# Side-chain swaps in an antibody Fv against 3-aminobutyryl-CoA ammonia lyase

A surface that mixes arginines with acidic residues is hard to bind, because each charge that is covered loses water and needs a partner in its place. The site on 3-aminobutyryl-CoA ammonia lyase from Lentzea aerocolonigenes posed this problem to an antibody Fv.

Target sequence: MTTASLRVRIGGEEGHYGGGLVDGARVLKLFGDVLTEITVRTDGDEGLLSEYTEVKFHAPVRPGDFIEARGSVVRETRLRRVVELTAHKVIAARPDKAETAAEVLAEPELVCTATATTVVPREGS

Starting Fv: VH: QVQLVQSGAEVKKPGASVKVSCKASGYTSTNIIINWVRQAPGQGLEWIGWIKFKTGFTKYNEKFKGRVTMTRDTSISTAYMELSRLRSDDTAVYYCATDANYTILVLAYWGQGTLVTVSS VL: DIQMTQSPSSLSASVGDRVTITCKASQNIDDYLAWFQQKPGKAPKALIYSATNLQSGVPSRFSGSGSGTDFTLTISSLQPEDFATYYCQQVSSAPETFGQGTKLEIK

The two are predicted to dock like this:
Amino acid sequence: MTTASLRVRIGGEEGHYGGGLVDGARVLKLFGDVLTEITVRTDGDEGLLSEYTEVKFHAPVRPGDFIEARGSVVRETRLRRVVELTAHKVIAARPDKAETAAEVLAEPELVCTATATTVVPREGS
Amino acid sequence: QVQLVQSGAEVKKPGASVKVSCKASGYTSTNIIINWVRQAPGQGLEWIGWIKFKTGFTKYNEKFKGRVTMTRDTSISTAYMELSRLRSDDTAVYYCATDANYTILVLAYWGQGTLVTVSS
Amino acid sequence: DIQMTQSPSSLSASVGDRVTITCKASQNIDDYLAWFQQKPGKAPKALIYSATNLQSGVPSRFSGSGSGTDFTLTISSLQPEDFATYYCQQVSSAPETFGQGTKLEIK
């Protein structure tokens, strides 16, 4: 079973909605990178994102959070990789305690789940 | 039109290896996937694996893992399937086949087949 | 591994008959199913992709139905050139597997 993961710290410049929250699209950007790695591992090609069949946001993300995105191939045909994706907050920013404070979470907090399909085109598109 | 032309029939002894070739022509992209399927006399079809022509990446049926190797030579548009440590139940017609295009998941183009006979 | 079971194993019918052949998957394969026709001494010919879609150049008397685990190939009016062996193939996950085949004989 092919898997890939990516952990990033969300920068201060990525704030949205007045700077206190991060747009859900940023999490989808992480998923895009995970999907690309999966397609490289299965096909030797970056591939194309064909579709998301489900995306659910479970918790907010803030600048300073560390987010870990993980993808796991759940169906692999000759043409398509169907991937289940999760994103967890593993370190939470704590500006309520101090400007630069952060907390390593005892249990990672689920922030997003998705299912996506990637393809590697055989003909020019 | 995609056309797949395979190498000729082979007779082998148990324990030997065989390498079947499949020359592809008439396609518009080097990113084709060549599948190998076999059929023992009077029996059904059995998928062996595929090779991605552009990258050389492979997927094998675990039944054949350790005995099958798929390769390709892009300069002559040819894919190869090598089966080692042959035994009598490997006697079959070996086909190469590919999909219609990148969105249609069906083996639309087939080679003519290569009979491999394994006998003592 | 996903097992594909075809029914019947063989079948006799007359020209003009409606013929149905079924294929059952051991687990859900959505619509990742193809149908093939094979005549003696020849490579298989694709008939149906994605369970229900007619492959280019295949006569309209052929049709496919079903999704999930239960699939059917139908020939609405059997022609003399339709006697052959028919195979379903799941393409949902490796190893890709074929049904054992259905031999269609003309009475």

All structures and effects were computed, and none was measured in a laboratory. Binder residues are marked VH or VL, and numbering is sequential along each chain. Each mutant was compared with its parent, the best design up to that point.

In the starting model, target R78 formed salt bridges with VH D99 and VL E96 and lay against VH I33, N35, W50, L105 and L107. CDR-H2 covered target T42 to G44, while VH N31 and Y102 met target P121 and R122.

## 1. VH W50Y, T55W, T98W and N101E

This set of swaps was predicted to be damaging. In the parent, VH W50 rested on target R78, and VH T55 hydrogen-bonded to the backbone of target D43. In CDR-H3, VH T98 had no stable contact and VH N101 only grazed target L79. The mutant could not be placed reliably on the target, so its contacts offered no explanation, and it was dropped.

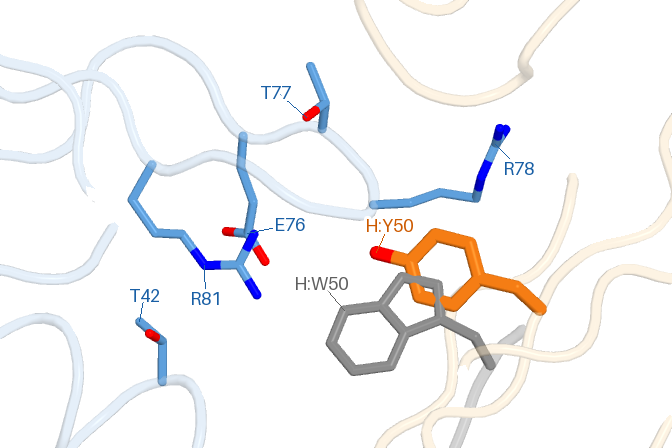
VH W50Y near target E76, T77 and R78, with the old side chain in gray, the new one in orange and target residues in blue. The close-ups each come from a single predicted structure, whose polar contacts are dashed; some don't hold up in repeat predictions, and the text doesn't count them.

## 2. VH L105E

Computed binding went up with VH L105E in CDR-H3. The leucine had lain against target T77, R78 and L79. Glutamate kept most of that packing while adding hydrogen bonds to target T77 and the backbone of R78 and L79, plus a salt bridge to target R80. This loop apparently offered polar partners that a carboxylate could satisfy and a hydrocarbon could not. The mutant became the parent.

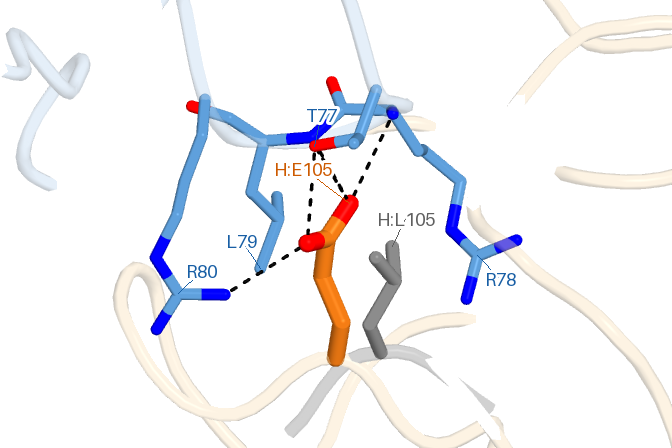
VH L105E beside target T77, R78, L79 and R80.

## 3. VH K52L and A100S with VL S93Q and A94P

Together, these swaps were computed to be favorable. VH K52 in CDR-H2 had bonded to the target T42 backbone and paired with D43, but it also sat near the like charge of target R81. Leucine instead packed against target D43 and V120, and relief of the repulsion may have outweighed the lost salt bridge.

VH S100 gained a backbone hydrogen bond to target R122, whereas VL Q93 and P94 only brushed target E76. No swap could be credited alone, and all four were carried forward.

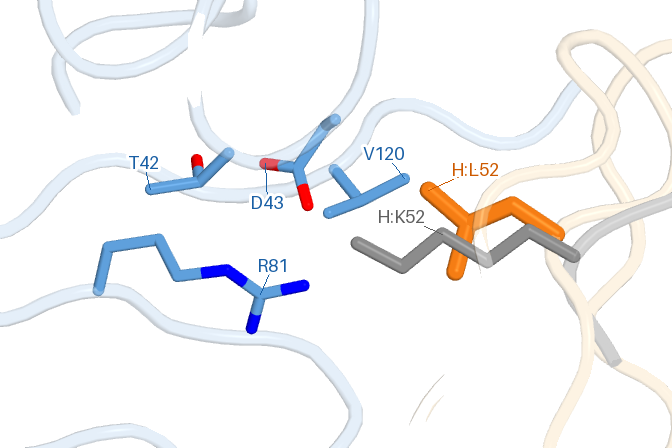
VH K52L among target T42, D43, R81 and V120.

## 4. VH T30R, N35Q, F57R and N101W

This combination was predicted to destabilize the complex severely. VH F57 had covered target T42, D43 and G44. Arginine there formed salt bridges with target D43 and E76, but brought positive charge close to target R81. VH Q35 lacked the hydrogen bond that asparagine had made to target R78, and VH R30 and W101 made little or no contact. The repulsion, the lost aromatic packing or the lost hydrogen bond could each have contributed. The parent was retained.

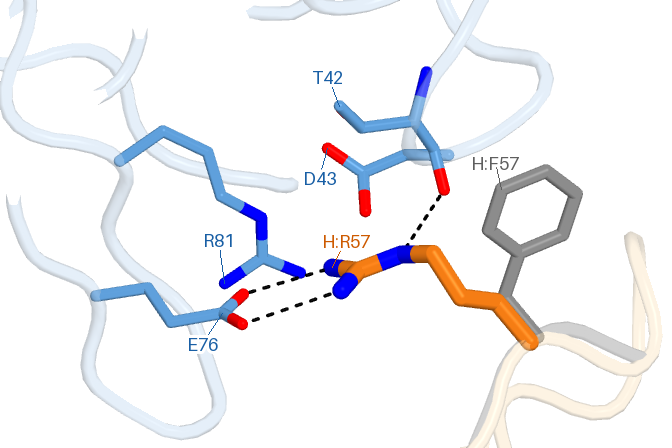
VH F57R with target T42, D43, E76 and R81, the old binder superimposed on the new pose.

## 5. VH E105W and L107Y

Computed binding fell sharply with these two aromatic swaps in CDR-H3. VH W105 made only a backbone hydrogen bond to target R78, giving up the glutamate's links to target T77, L79 and R80. The backbone bond from VH T103 to target R80 also disappeared. VH Y107 added a hydrogen bond to target R78, which probably could not offset the dismantled network. Neither swap was kept.

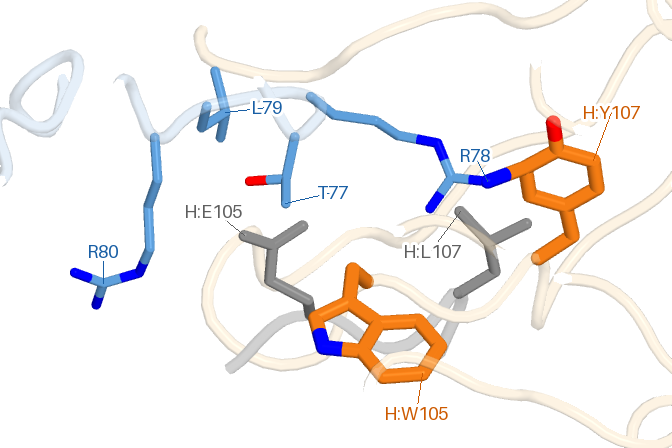
VH E105W and L107Y alongside target T77 to R80.

## 6. VH Y102T and T103G

Shrinking these CDR-H3 residues was predicted to be advantageous. VH Y102 had leaned on target R122, whereas threonine made no lasting contact. VH G103 preserved the backbone hydrogen bond to target R80, which needed no side chain. With no contact added, the contacts did not explain the gain, although a less crowded or more flexible loop may have fitted better. Both swaps entered the parent.

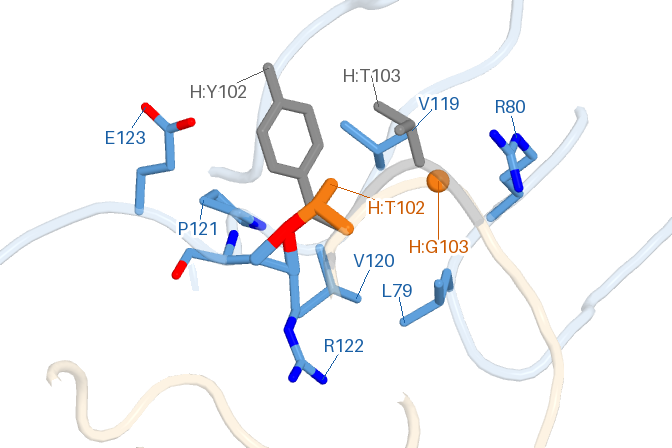
VH Y102T and T103G near target L79, R80 and V119 to E123.

## 7. VH N31F

VH N31F in CDR-H1 was predicted to be tolerated, with essentially no change. Asparagine had hydrogen-bonded to the backbone of target P121 and touched P121 and R122. Phenylalanine lost the bond but extended the packing to target D45 and V120, apparently an even trade. The parent kept its asparagine.

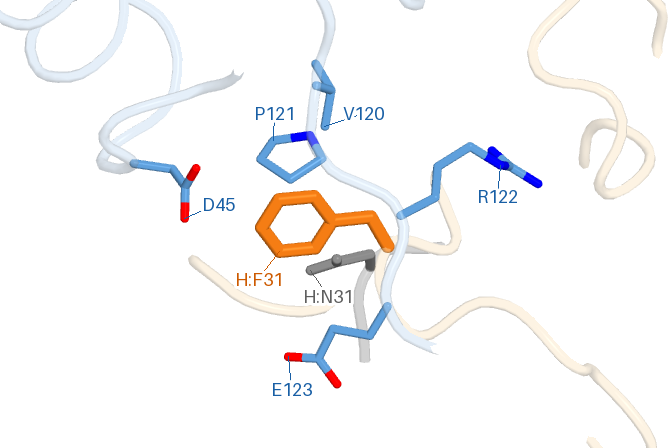
VH N31F with target D45, V120, P121 and R122.

## 8. VH T55D

The single CDR-H2 swap VH T55D was computed to be strongly unfavorable. Threonine had hydrogen-bonded to the target D43 backbone and fitted against D43 and G44. Aspartate bonded to the target G44 backbone instead and lost the packing, while VH F57 also lost contact with that glycine. A carboxylate was probably a poor neighbor for the acidic target residues D43 and D45. The swap was discarded.

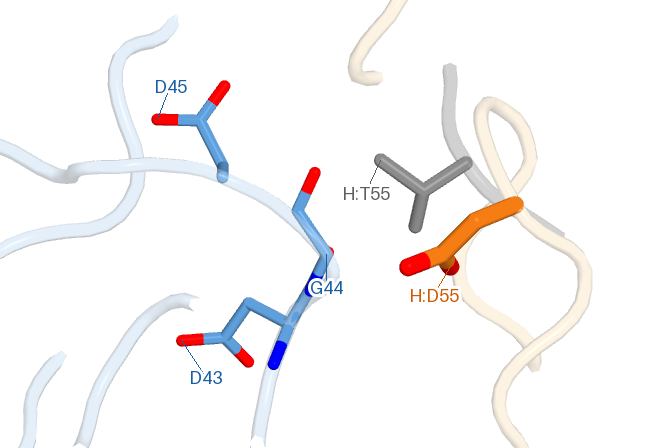
VH T55D next to target D43, G44 and D45.

## 9. VH K54L

VH K54L, also in CDR-H2, was predicted to be highly damaging. Lysine had formed a salt bridge with target D45, and leucine found no steady partner. VH N31 also lost its packing on target P121. Because this swap came alone, it suggested that the charge pair mattered considerably, and lysine stayed.

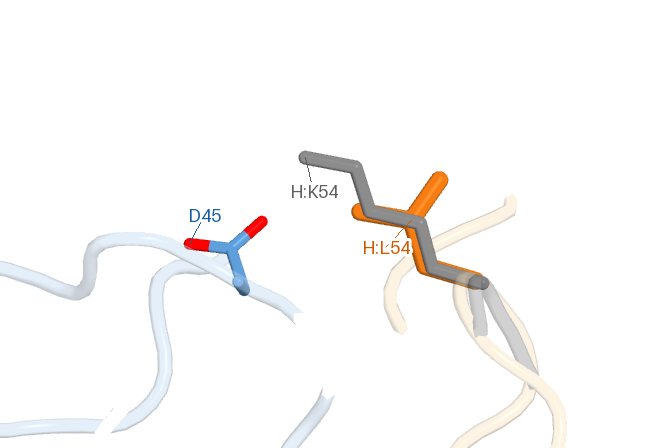
VH K54L and target D45.

## 10. VH N31W, F57Y and D99Y with VL S92W

With these aromatic swaps, computed binding dropped steeply. VH Y99 in CDR-H3 replaced the salt bridge to target R78 with a hydrogen bond. VH Y57 left target D43 and G44 for E76, VH W31 exchanged its bond to target P121 for packing on L79 and V120, and VL W92 engaged target R75.

The salt bridge from VH K54 to target D45 and the bond from VH T55 to target D43 were also lost. Broken charge pairs were a plausible cause, but no swap was isolated. The parent stood.

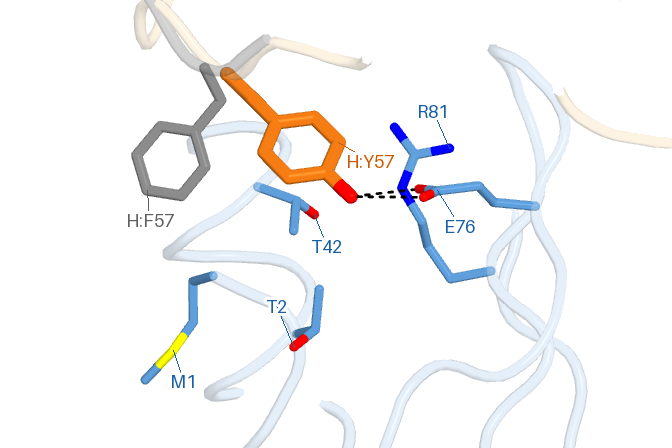
VH F57Y near target T42, E76 and R81, with the old binder overlaid on the new pose.

## 11. VH I33W and N35D

This CDR-H1 pair was computed to be neutral. VH W33 retained the isoleucine's contacts with target R78 and L79, reached V120 and hydrogen-bonded to the R78 backbone. VH D35 turned a hydrogen bond with target R78 into a salt bridge. Losses elsewhere may have cancelled these gains, as packing lapsed between VH N31 and target P121, VH L52 and target D43, and VH D99 and target R78. The pair was not adopted.

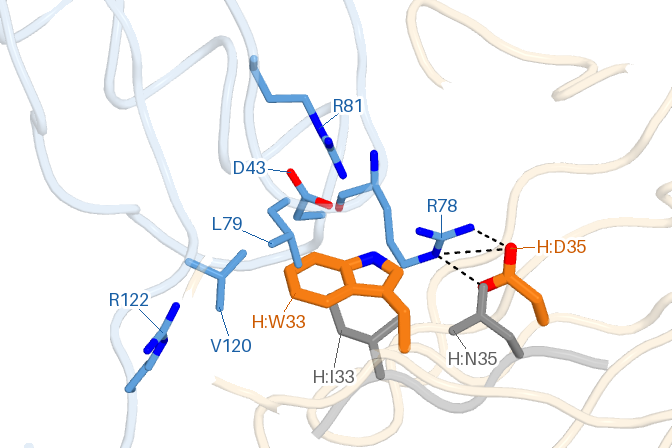
VH I33W and N35D with target R78, L79 and V120.

## 12. VH I104T and E105T with VL Y32E and Q93A

A large destabilization of the complex was predicted for this mutant. VH T105, short and uncharged, lost the salt bridge to target R80 and the hydrogen bond to T77. VL Y32 in CDR-L1 had rested on target R75 and T77, but glutamate held neither. VH I104 and VL Q93 had been peripheral, as were their replacements. The pose also shifted and VH K54 parted from target D45, so the cause could not be assigned to one swap. None was kept.

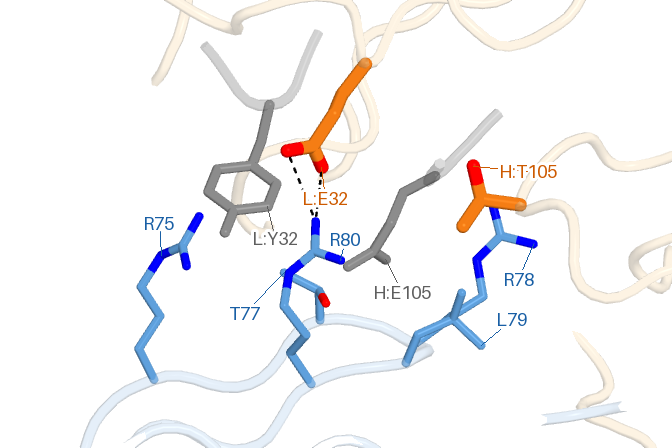
VH E105T and VL Y32E near target R75, T77, R78 and R80.

## 13. VH I33Y with VL V91M

These two swaps were predicted to stabilize the complex. VH Y33 maintained the packing on target R78 and L79 and added hydrogen bonds to target D43 and R81. A tyrosine hydroxyl can both donate and accept, which would suit neighboring acidic and basic groups. Nearby, VH N31 gained a bond to the target V120 backbone, and VH S29 met target R122. VL M91 in CDR-L3, like the valine, scarcely reached target T77 and R78. The contacts pointed to the tyrosine without isolating it, and both swaps were carried forward.

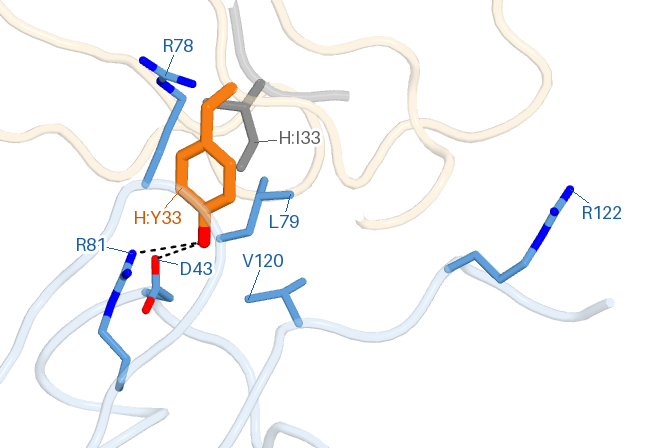
VH I33Y among target D43, R78, L79 and R81.

## 14. VH Y33I and V106I

Computed binding went down when the reversion VH Y33I was combined with VH V106I. The hydrogen bonds to target D43 and R81 vanished, as did the recently gained contacts of VH S29 and N31. VH I106 stayed at the fringe of target R78. Since VL M91 was still present, this supported a role for the tyrosine, although a cost from VH V106I was not excluded. The parent was kept.

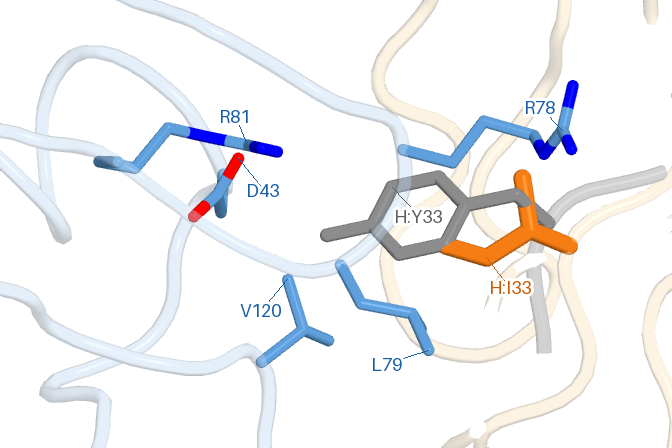
VH Y33I with target D43, R78, L79 and R81.

## The final design and what the predictions favored

Mutant 13 was the best design overall, with a confidently modelled interface and predicted binding far better than at the start. It carried VH I33Y, K52L, A100S, Y102T, T103G and L105E, together with VL V91M, S93Q and A94P.

Final Fv: VH: QVQLVQSGAEVKKPGASVKVSCKASGYTSTNIYINWVRQAPGQGLEWIGWILFKTGFTKYNEKFKGRVTMTRDTSISTAYMELSRLRSDDTAVYYCATDSNTGIEVLAYWGQGTLVTVSS VL: DIQMTQSPSSLSASVGDRVTITCKASQNIDDYLAWFQQKPGKAPKALIYSATNLQSGVPSRFSGSGSGTDFTLTISSLQPEDFATYYCQQMSQPPETFGQGTKLEIK

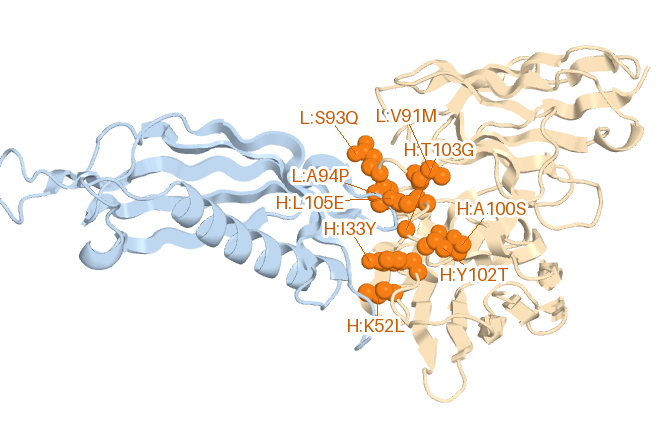
The whole final complex, with the target in pale blue, the binder in pale orange and side chains that differ from the start as orange spheres.

Along target R75 to R80, the predictions favored matched charges supported by packing. Glutamate at VH 105 served both the loop backbone and target R80, and designs with leucine, tryptophan or threonine there fared worse, the last two alongside other swaps. VH D99 and VL E96 paired with target R78, which was surrounded by VH N35, W50 and L107. VL D30 and Y32 met target R75, and VH K59 met target E76.

Around target D43 to D45, the predictions favored lysine at VH 54 and threonine over aspartate at VH 55, both shown by single swaps. Combined swaps suggested tyrosine at VH 33 to bridge target D43 and R81, uncharged hydrophobic residues at VH 52 and 57, and small residues at VH 102 and 103.

The predictions argued against an acid at VH 55, positive charge near target R81, and removing the charges at VH 54, 99 or 105. Extra aromatic bulk brought no computed benefit in the mutants where it displaced an existing polar interaction.